Client: What is the target, and where does the binder sit on it?

Consultant: It is CopZ, a copper chaperone from Bacillales. The site is an acidic stretch of helix, including Y57, D58, E61, D62 and Q63, and the following loop, G64 to E69.

Client: Here is the target sequence: MINKVIKVDGMSCDHCKNTIESALAKINGVRTAEVDLDKNEVRVDYNDELVSTKDLYDTIEDQGYDVKE

And here is the starting nanobody, numbered sequentially along its chain: QVQLVESGGGSVQAGGSLRLSCAASGSTSSIKIMGWFRQAPGKEREGVAALRLRRGRTYYANSVKGRFTVSLDNAKNTVYLQMNSLKPEDTALYYCAALLRNVPNPFDPEKYDYWGQGTQVTVSA

This is the structural model for those sequences.
Amino acid sequence: MINKVIKVDGMSCDHCKNTIESALAKINGVRTAEVDLDKNEVRVDYNDELVSTKDLYDTIEDQGYDVKE
Amino acid sequence: QVQLVESGGGSVQAGGSLRLSCAASGSTSSIKIMGWFRQAPGKEREGVAALRLRRGRTYYANSVKGRFTVSLDNAKNTVYLQMNSLKPEDTALYYCAALLRNVPNPFDPEKYDYWGQGTQVTVSA
Repeated sequence: MINKVIKVDGMSCDHCKNTIESALAKINGVRTAEVDLDKNEVRVDYNDELVSTKDLYDTIEDQGYDVKE
Repeated sequence: QVQLVESGGGSVQAGGSLRLSCAASGSTSSIKIMGWFRQAPGKEREGVAALRLRRGRTYYANSVKGRFTVSLDNAKNTVYLQMNSLKPEDTALYYCAALLRNVPNPFDPEKYDYWGQGTQVTVSA
């Protein structure tokens, strides 16, 4: 399991938080996903044999937010 | 402040190939998504393919998956649509469009900020 912190612009409300957390949690191999609105960060615990960082980034950007990695 | 110019349209027989180009100029560093749309006579404009520029994620309409490929040449600020195995149903006016922000659905034409004038593709049986 890998812990990664992803910087993301455009997350301004609880709806943004729920949308991103739900989308990431649906990925097979993601254990936890937690948005920190104050830090503009998404914390993800995942199995890197099942999920790539590109998969995480694409999932967040598919929701309409900018990944700054 | 962004201009889009499509080229590469033409007539081809079914089974043939065409490559469309969309040259972007102006404030191109602000573009986040490039989309290809098409409109046949009497029909609504529909999304065909799209590309998120930063990470290269691509999207395709189900009707073109496996036949069309969208790609980017960063050096020329040009997006291409390679169209293989063309069918008469692909006959349409093809438009390039640019979005200056990320959106969840890159096939929603109402979200796009800039449009080209279109290039005609005609596929005969």

What holds them together?

Consultant: All the structures and changes in binding here come from computation, not measurement. The binder's CDR2 presents R52, R54, R55, R57 and Y59 to the helix and loop. K32 in CDR1 meets target D66, while N102 and P104 in CDR3 lie at the end of the helix.

Client: The first trial is N102L+P104Y. What happens?

Consultant: Binder N102 hydrogen-bonds to target D66 and rests against G64, and P104 touches Q63. The variant ranks lower, with no reliable placement on the target. Lost hydrogen bonding or added bulk could be responsible, but the mutations cannot be separated.

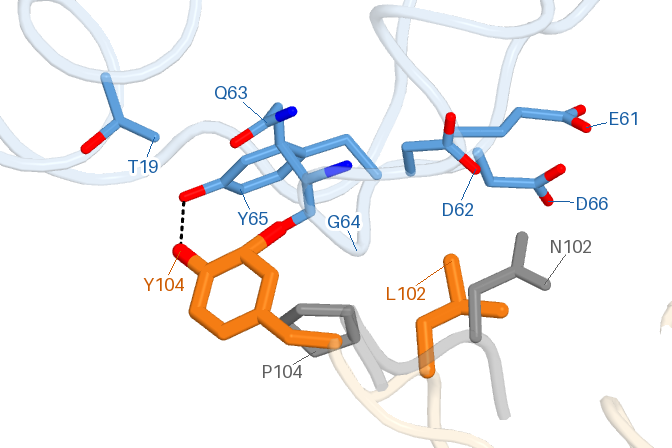
N102L+P104Y near target Q63, G64 and D66, with old side chains gray, new ones orange and target residues blue. Here and below, any dashes link polar atoms that lie close in one sampled model; some don't hold up in repeat predictions, and the text doesn't count them.

Client: What about K32Y?

Consultant: Binder K32 forms a salt bridge with target D66. Tyrosine ranks higher, giving a new best design so far. Y32 lies against D66 and hydrogen-bonds to it, while binder N102 trades its D66 bond for the backbone of target E61 and Y65. The ring's broader surface may be worth more than the charge.

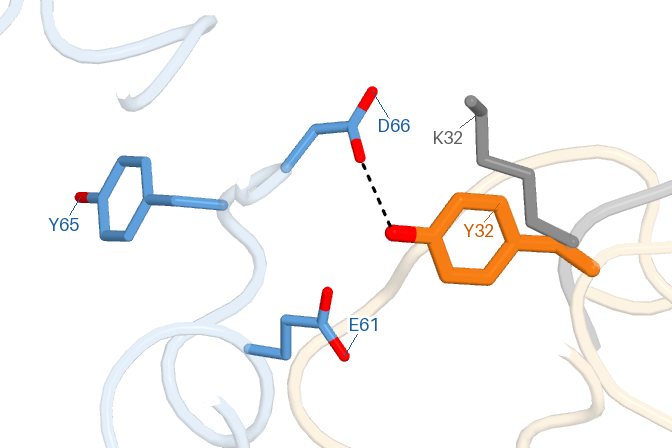
K32Y beside target E61, Y65 and D66.

Client: And R54Y+Y59H on top of that?

Consultant: Binder R54 pairs with target D66 and bonds to the backbone of V67 and E69; Y59 hydrogen-bonds to D62. This variant ranks far lower, and its position is uncertain. Losing the arginine's charge and reach is a plausible cause, though histidine may contribute.

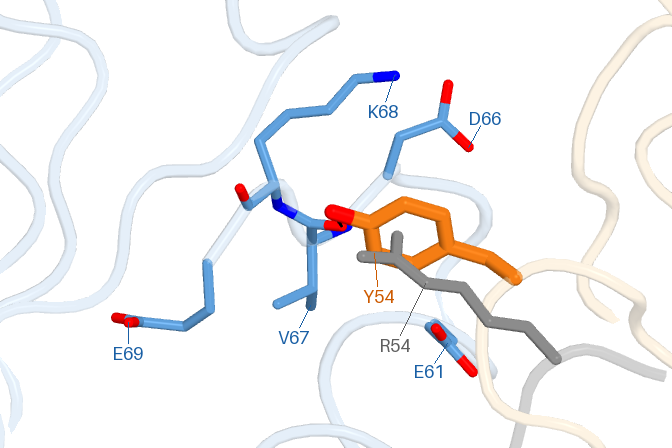
R54Y with target E61, D66, V67, K68 and E69.

Client: How does P104S do?

Consultant: Binder P104 now rests against target Q63 and G64. The ranking is about level, so proline stays. Serine keeps the Q63 contact, suggesting that the proline ring is not essential.

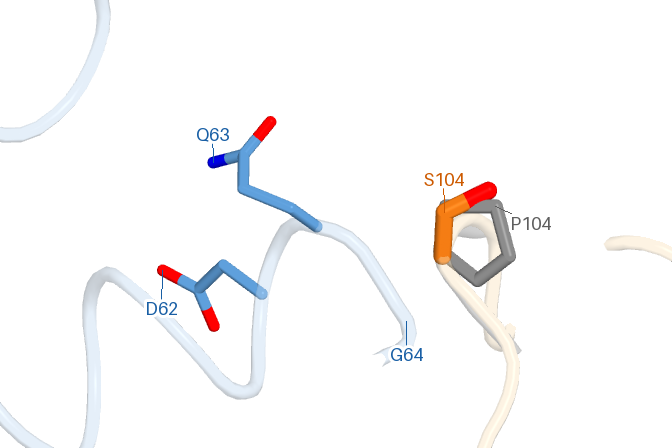
P104S beside target D62, Q63 and G64.

Client: What does R55N do?

Consultant: Binder R55 lies along target Y57, E61 and V67, forms a salt bridge with E61 and bonds to the backbone of V67 and E69. Asparagine ranks far lower, without a dependable binding arrangement. It is probably too short to span these partners, and it lacks the charge.

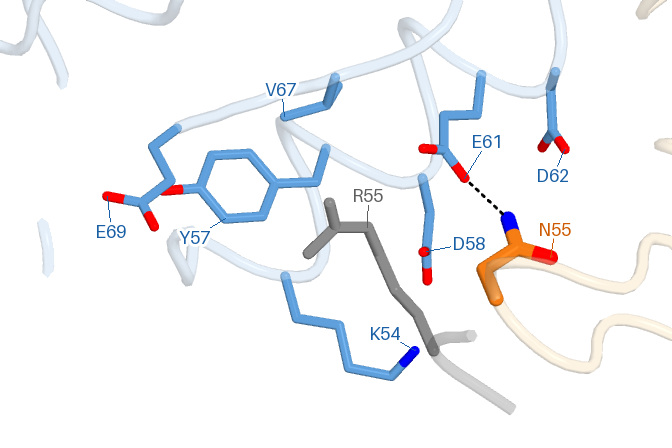
R55N among target Y57, E61, V67 and E69.

Client: And P104G?

Consultant: This removes the binder's proline ring from target Q63 and G64, and the design ranks lower. Glycine only grazes E61, D62 and G64. Contacts shift elsewhere too: binder Y32 loses its hydrogen bond to D66, and R52 swaps its salt bridge from D62 to E61. Since serine is tolerated, glycine may offer too little surface or too much flexibility.

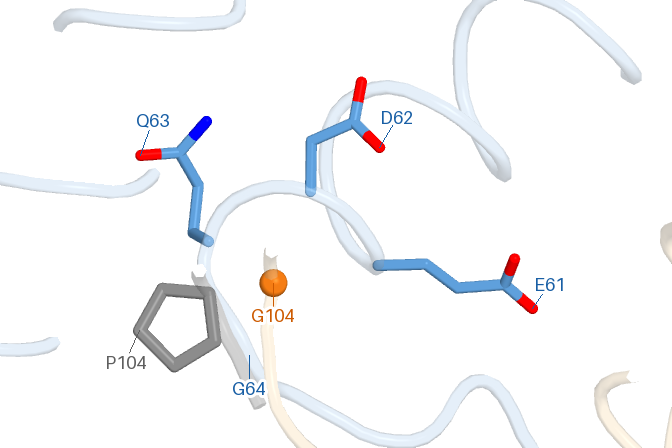
P104G near target E61, D62, Q63 and G64.

Client: How does Y59F fare?

Consultant: Binder Y59 touches target D62 and hydrogen-bonds to it through its hydroxyl. Phenylalanine ranks higher and joins Y32 in the best design so far. The ring still meets D62, and binder R52 gains salt bridges with D58 and E61, moving its backbone bond from E61 to D58. Removing the hydroxyl may let that arginine settle better among the acids.

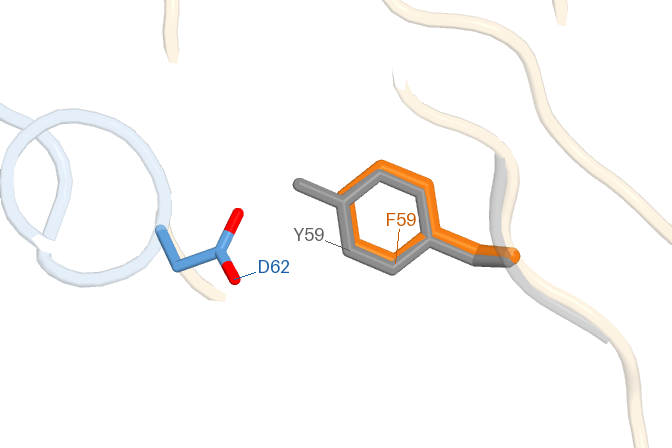
Y59F beside target D62.

Client: What comes of Y32K+R52K?

Consultant: Binder Y32 hydrogen-bonds to target D66, while R52 pairs with D58, E61 and D62 and bonds to the D58 backbone. The double mutation ranks far lower and yields no trustworthy complex. It undoes an earlier gain and alters a well-connected arginine, so either could matter.

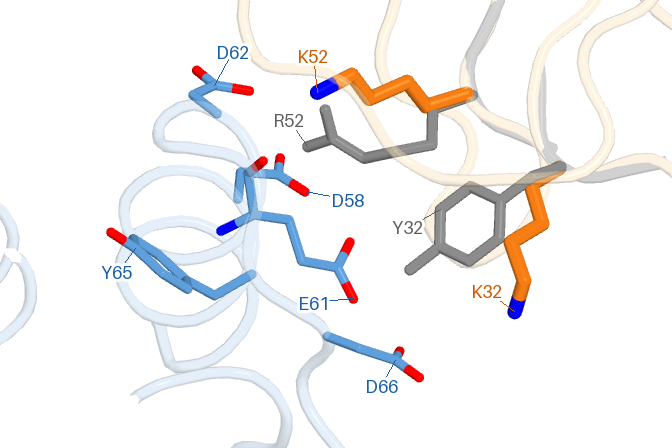
Y32K+R52K laid onto the earlier design's pose, with target D58, E61, D62 and D66.

Client: And R52K alone?

Consultant: Binder R52 starts with the same links to target D58, E61 and D62. Even alone, lysine ranks far lower. It just brushes E61; binder R55 and R57 pick up D58, and R54 ends up near the like charge of target K68. Positive charge seems insufficient here, probably because arginine's broad guanidinium group can engage neighbouring acids together.

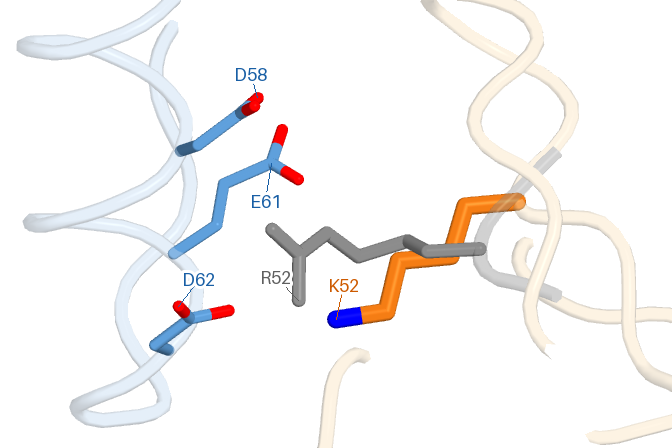
R52K facing target D58, E61 and D62.

Client: What about Y32W+V103T?

Consultant: Binder Y32 has its hydrogen bond to target D66, and V103 makes only faint contact with G64. The pair ranks higher, and both mutations carry forward. W32 gives up the hydrogen bond but lies against E61 and D66, T103 remains marginal, and binder R54 loses its bond to the E69 backbone. The larger ring could explain the gain, but neither mutation is isolated.

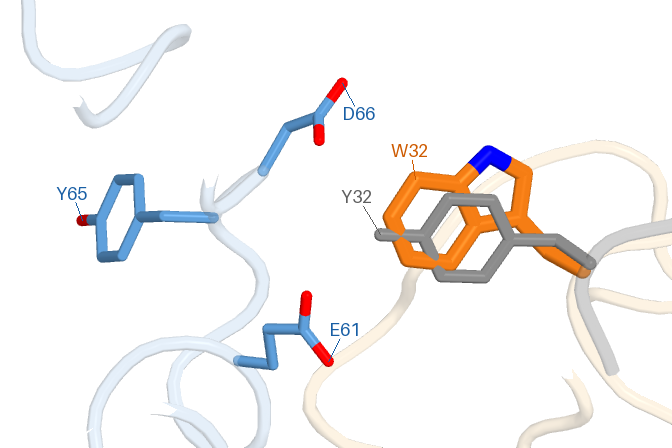
Y32W beside target E61, Y65 and D66.

Client: How does R57Y compare with that design?

Consultant: Binder R57 rests against target D58 and forms a salt bridge with D62. With tyrosine the design ranks far lower and cannot be placed with confidence. A neutral ring presumably suits this acidic helix face poorly.

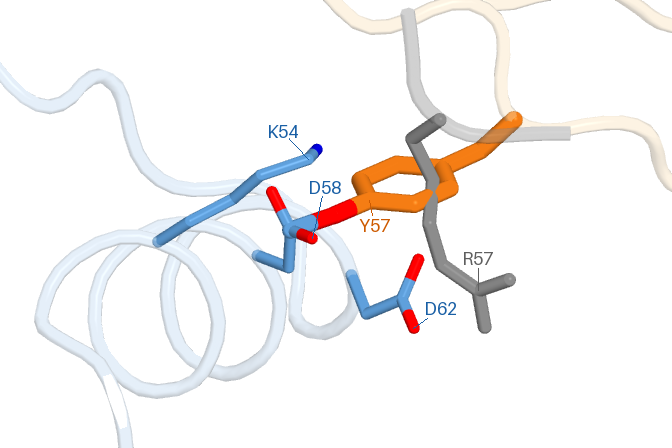
R57Y near target K54, D58 and D62.

Client: And R54Y+P104K?

Consultant: Binder R54 now pairs with target E61 and D66 and bonds to the V67 backbone; P104 touches Q63 and G64. The result ranks far lower. Y54 scarcely reaches E61, while K104 keeps contact with Q63. The lost salt bridges are a likely cause, consistent with the earlier R54Y variant, though both include another mutation.

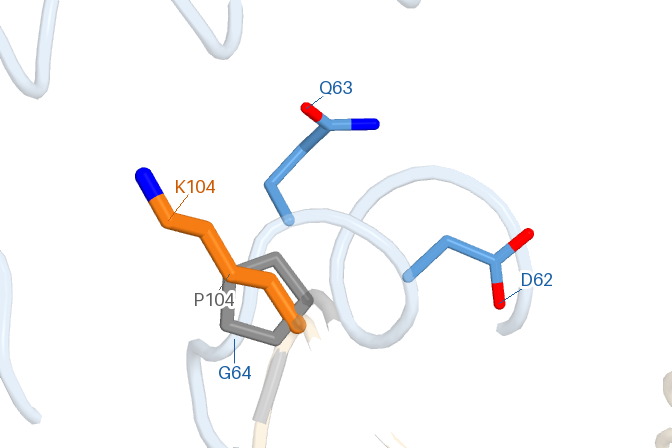
P104K beside target D62, Q63 and G64.

Client: What happens with R52K+P104F?

Consultant: Binder R52 engages target D58, E61 and D62, and P104 sits at Q63 and G64. This combination ranks far lower, with no clear docking position. R52K already causes a large drop by itself, so little can be concluded about phenylalanine.

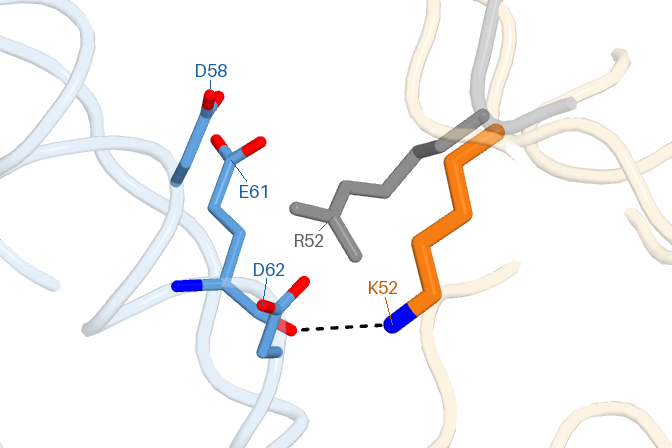
R52K with target D58, E61 and D62.

Client: And R52Y+P104L?

Consultant: These replace the same binder residues, arginine at the target's acids and proline at Q63 and G64. It too ranks far lower, and the placement is unreliable. Tyrosine cannot form the salt bridges, which may be explanation enough; leucine's share is unknown.

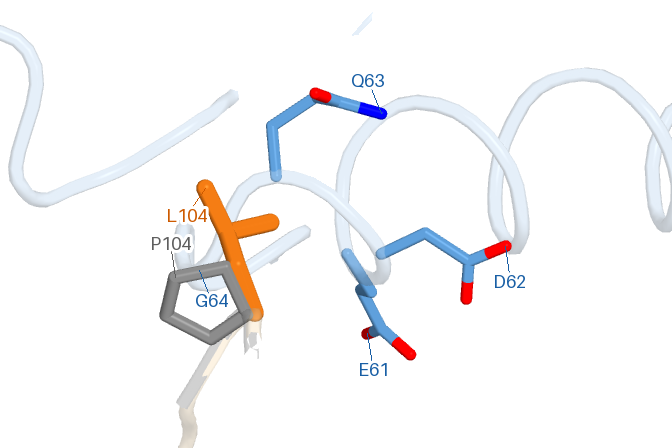
P104L laid onto the earlier design's pose, near target E61, D62, Q63 and G64.

Client: What does F59L do?

Consultant: Binder F59 by now only skims target D62. Leucine ranks far lower, leaving the complex poorly defined. So light a contact does not explain the drop. The aromatic ring may support neighbouring binder residues, but that is conjecture.

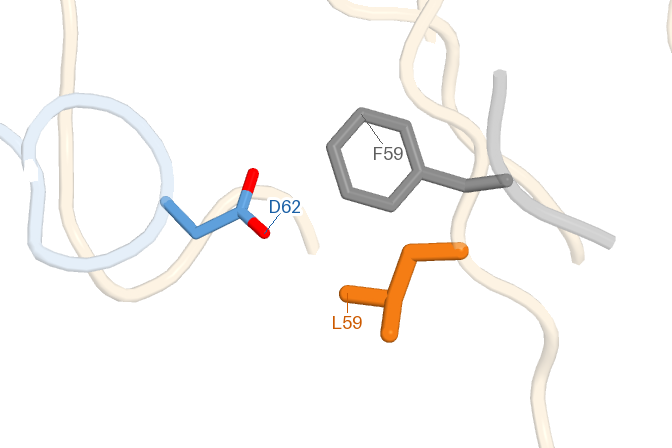
F59L beside target D62.

Client: And R55I?

Consultant: Binder R55 lies against target Y57, E61 and V67, pairing with E61 and bonding to the V67 backbone. Isoleucine ranks far lower and has no convincing placement. Neither it nor polar asparagine substitutes, suggesting that this position needs arginine's combination of length, charge and hydrogen bonding.

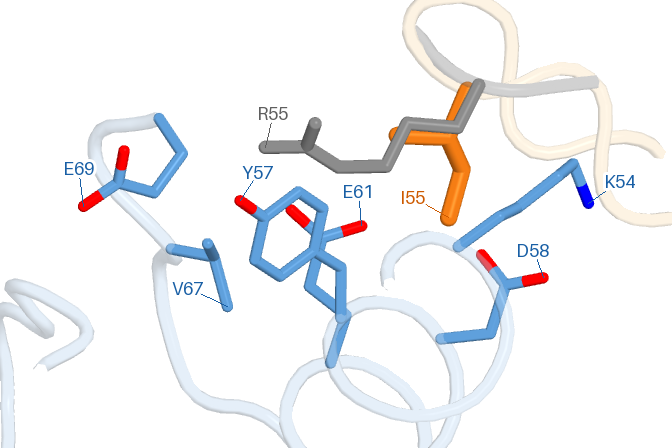
R55I laid onto the earlier design's pose, among target Y57, E61, V67 and E69.

Client: Which design is best overall?

Consultant: The one carrying K32W+Y59F+V103T relative to the start. It ranks far higher than the starting nanobody and its predicted interface is confident, though whether it really binds is unknown.

Its sequence is: QVQLVESGGGSVQAGGSLRLSCAASGSTSSIWIMGWFRQAPGKEREGVAALRLRRGRTFYANSVKGRFTVSLDNAKNTVYLQMNSLKPEDTALYYCAALLRNTPNPFDPEKYDYWGQGTQVTVSA

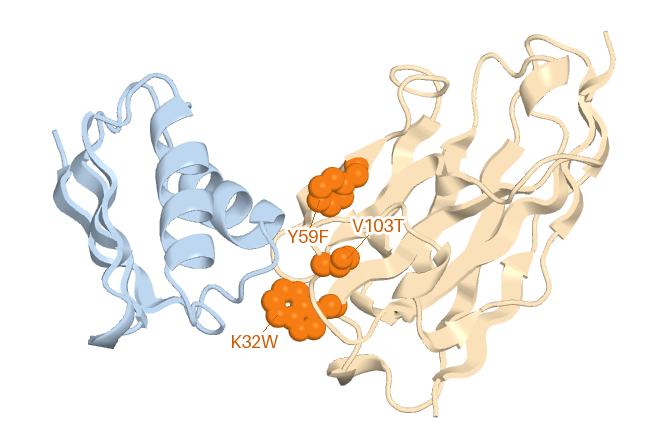
The whole final complex, with the target pale blue, the binder pale orange and side chains that differ from the start as orange spheres.

Client: So what does this target want from a binder?

Consultant: The predictions favor arginines in CDR2 facing its acids: binder R52 at target D58, E61 and D62, R55 along Y57, E61 and V67, and R57 at D58 and D62. R54, at E61 and D66, looks important too, although it is never changed alone.

Around them, they favor an aromatic residue at binder position 32 against target D66, and phenylalanine at 59 over tyrosine or leucine. In CDR3, N102 bonds to the target backbone, and proline or serine suits position 104 beside Q63. The separate value of T103 is unknown.

They argue against replacing those arginines with neutral residues, using lysine at 52 or putting glycine at 104. Large residues at 104 appear only in lower-ranking pairs, so their own effect remains unsettled.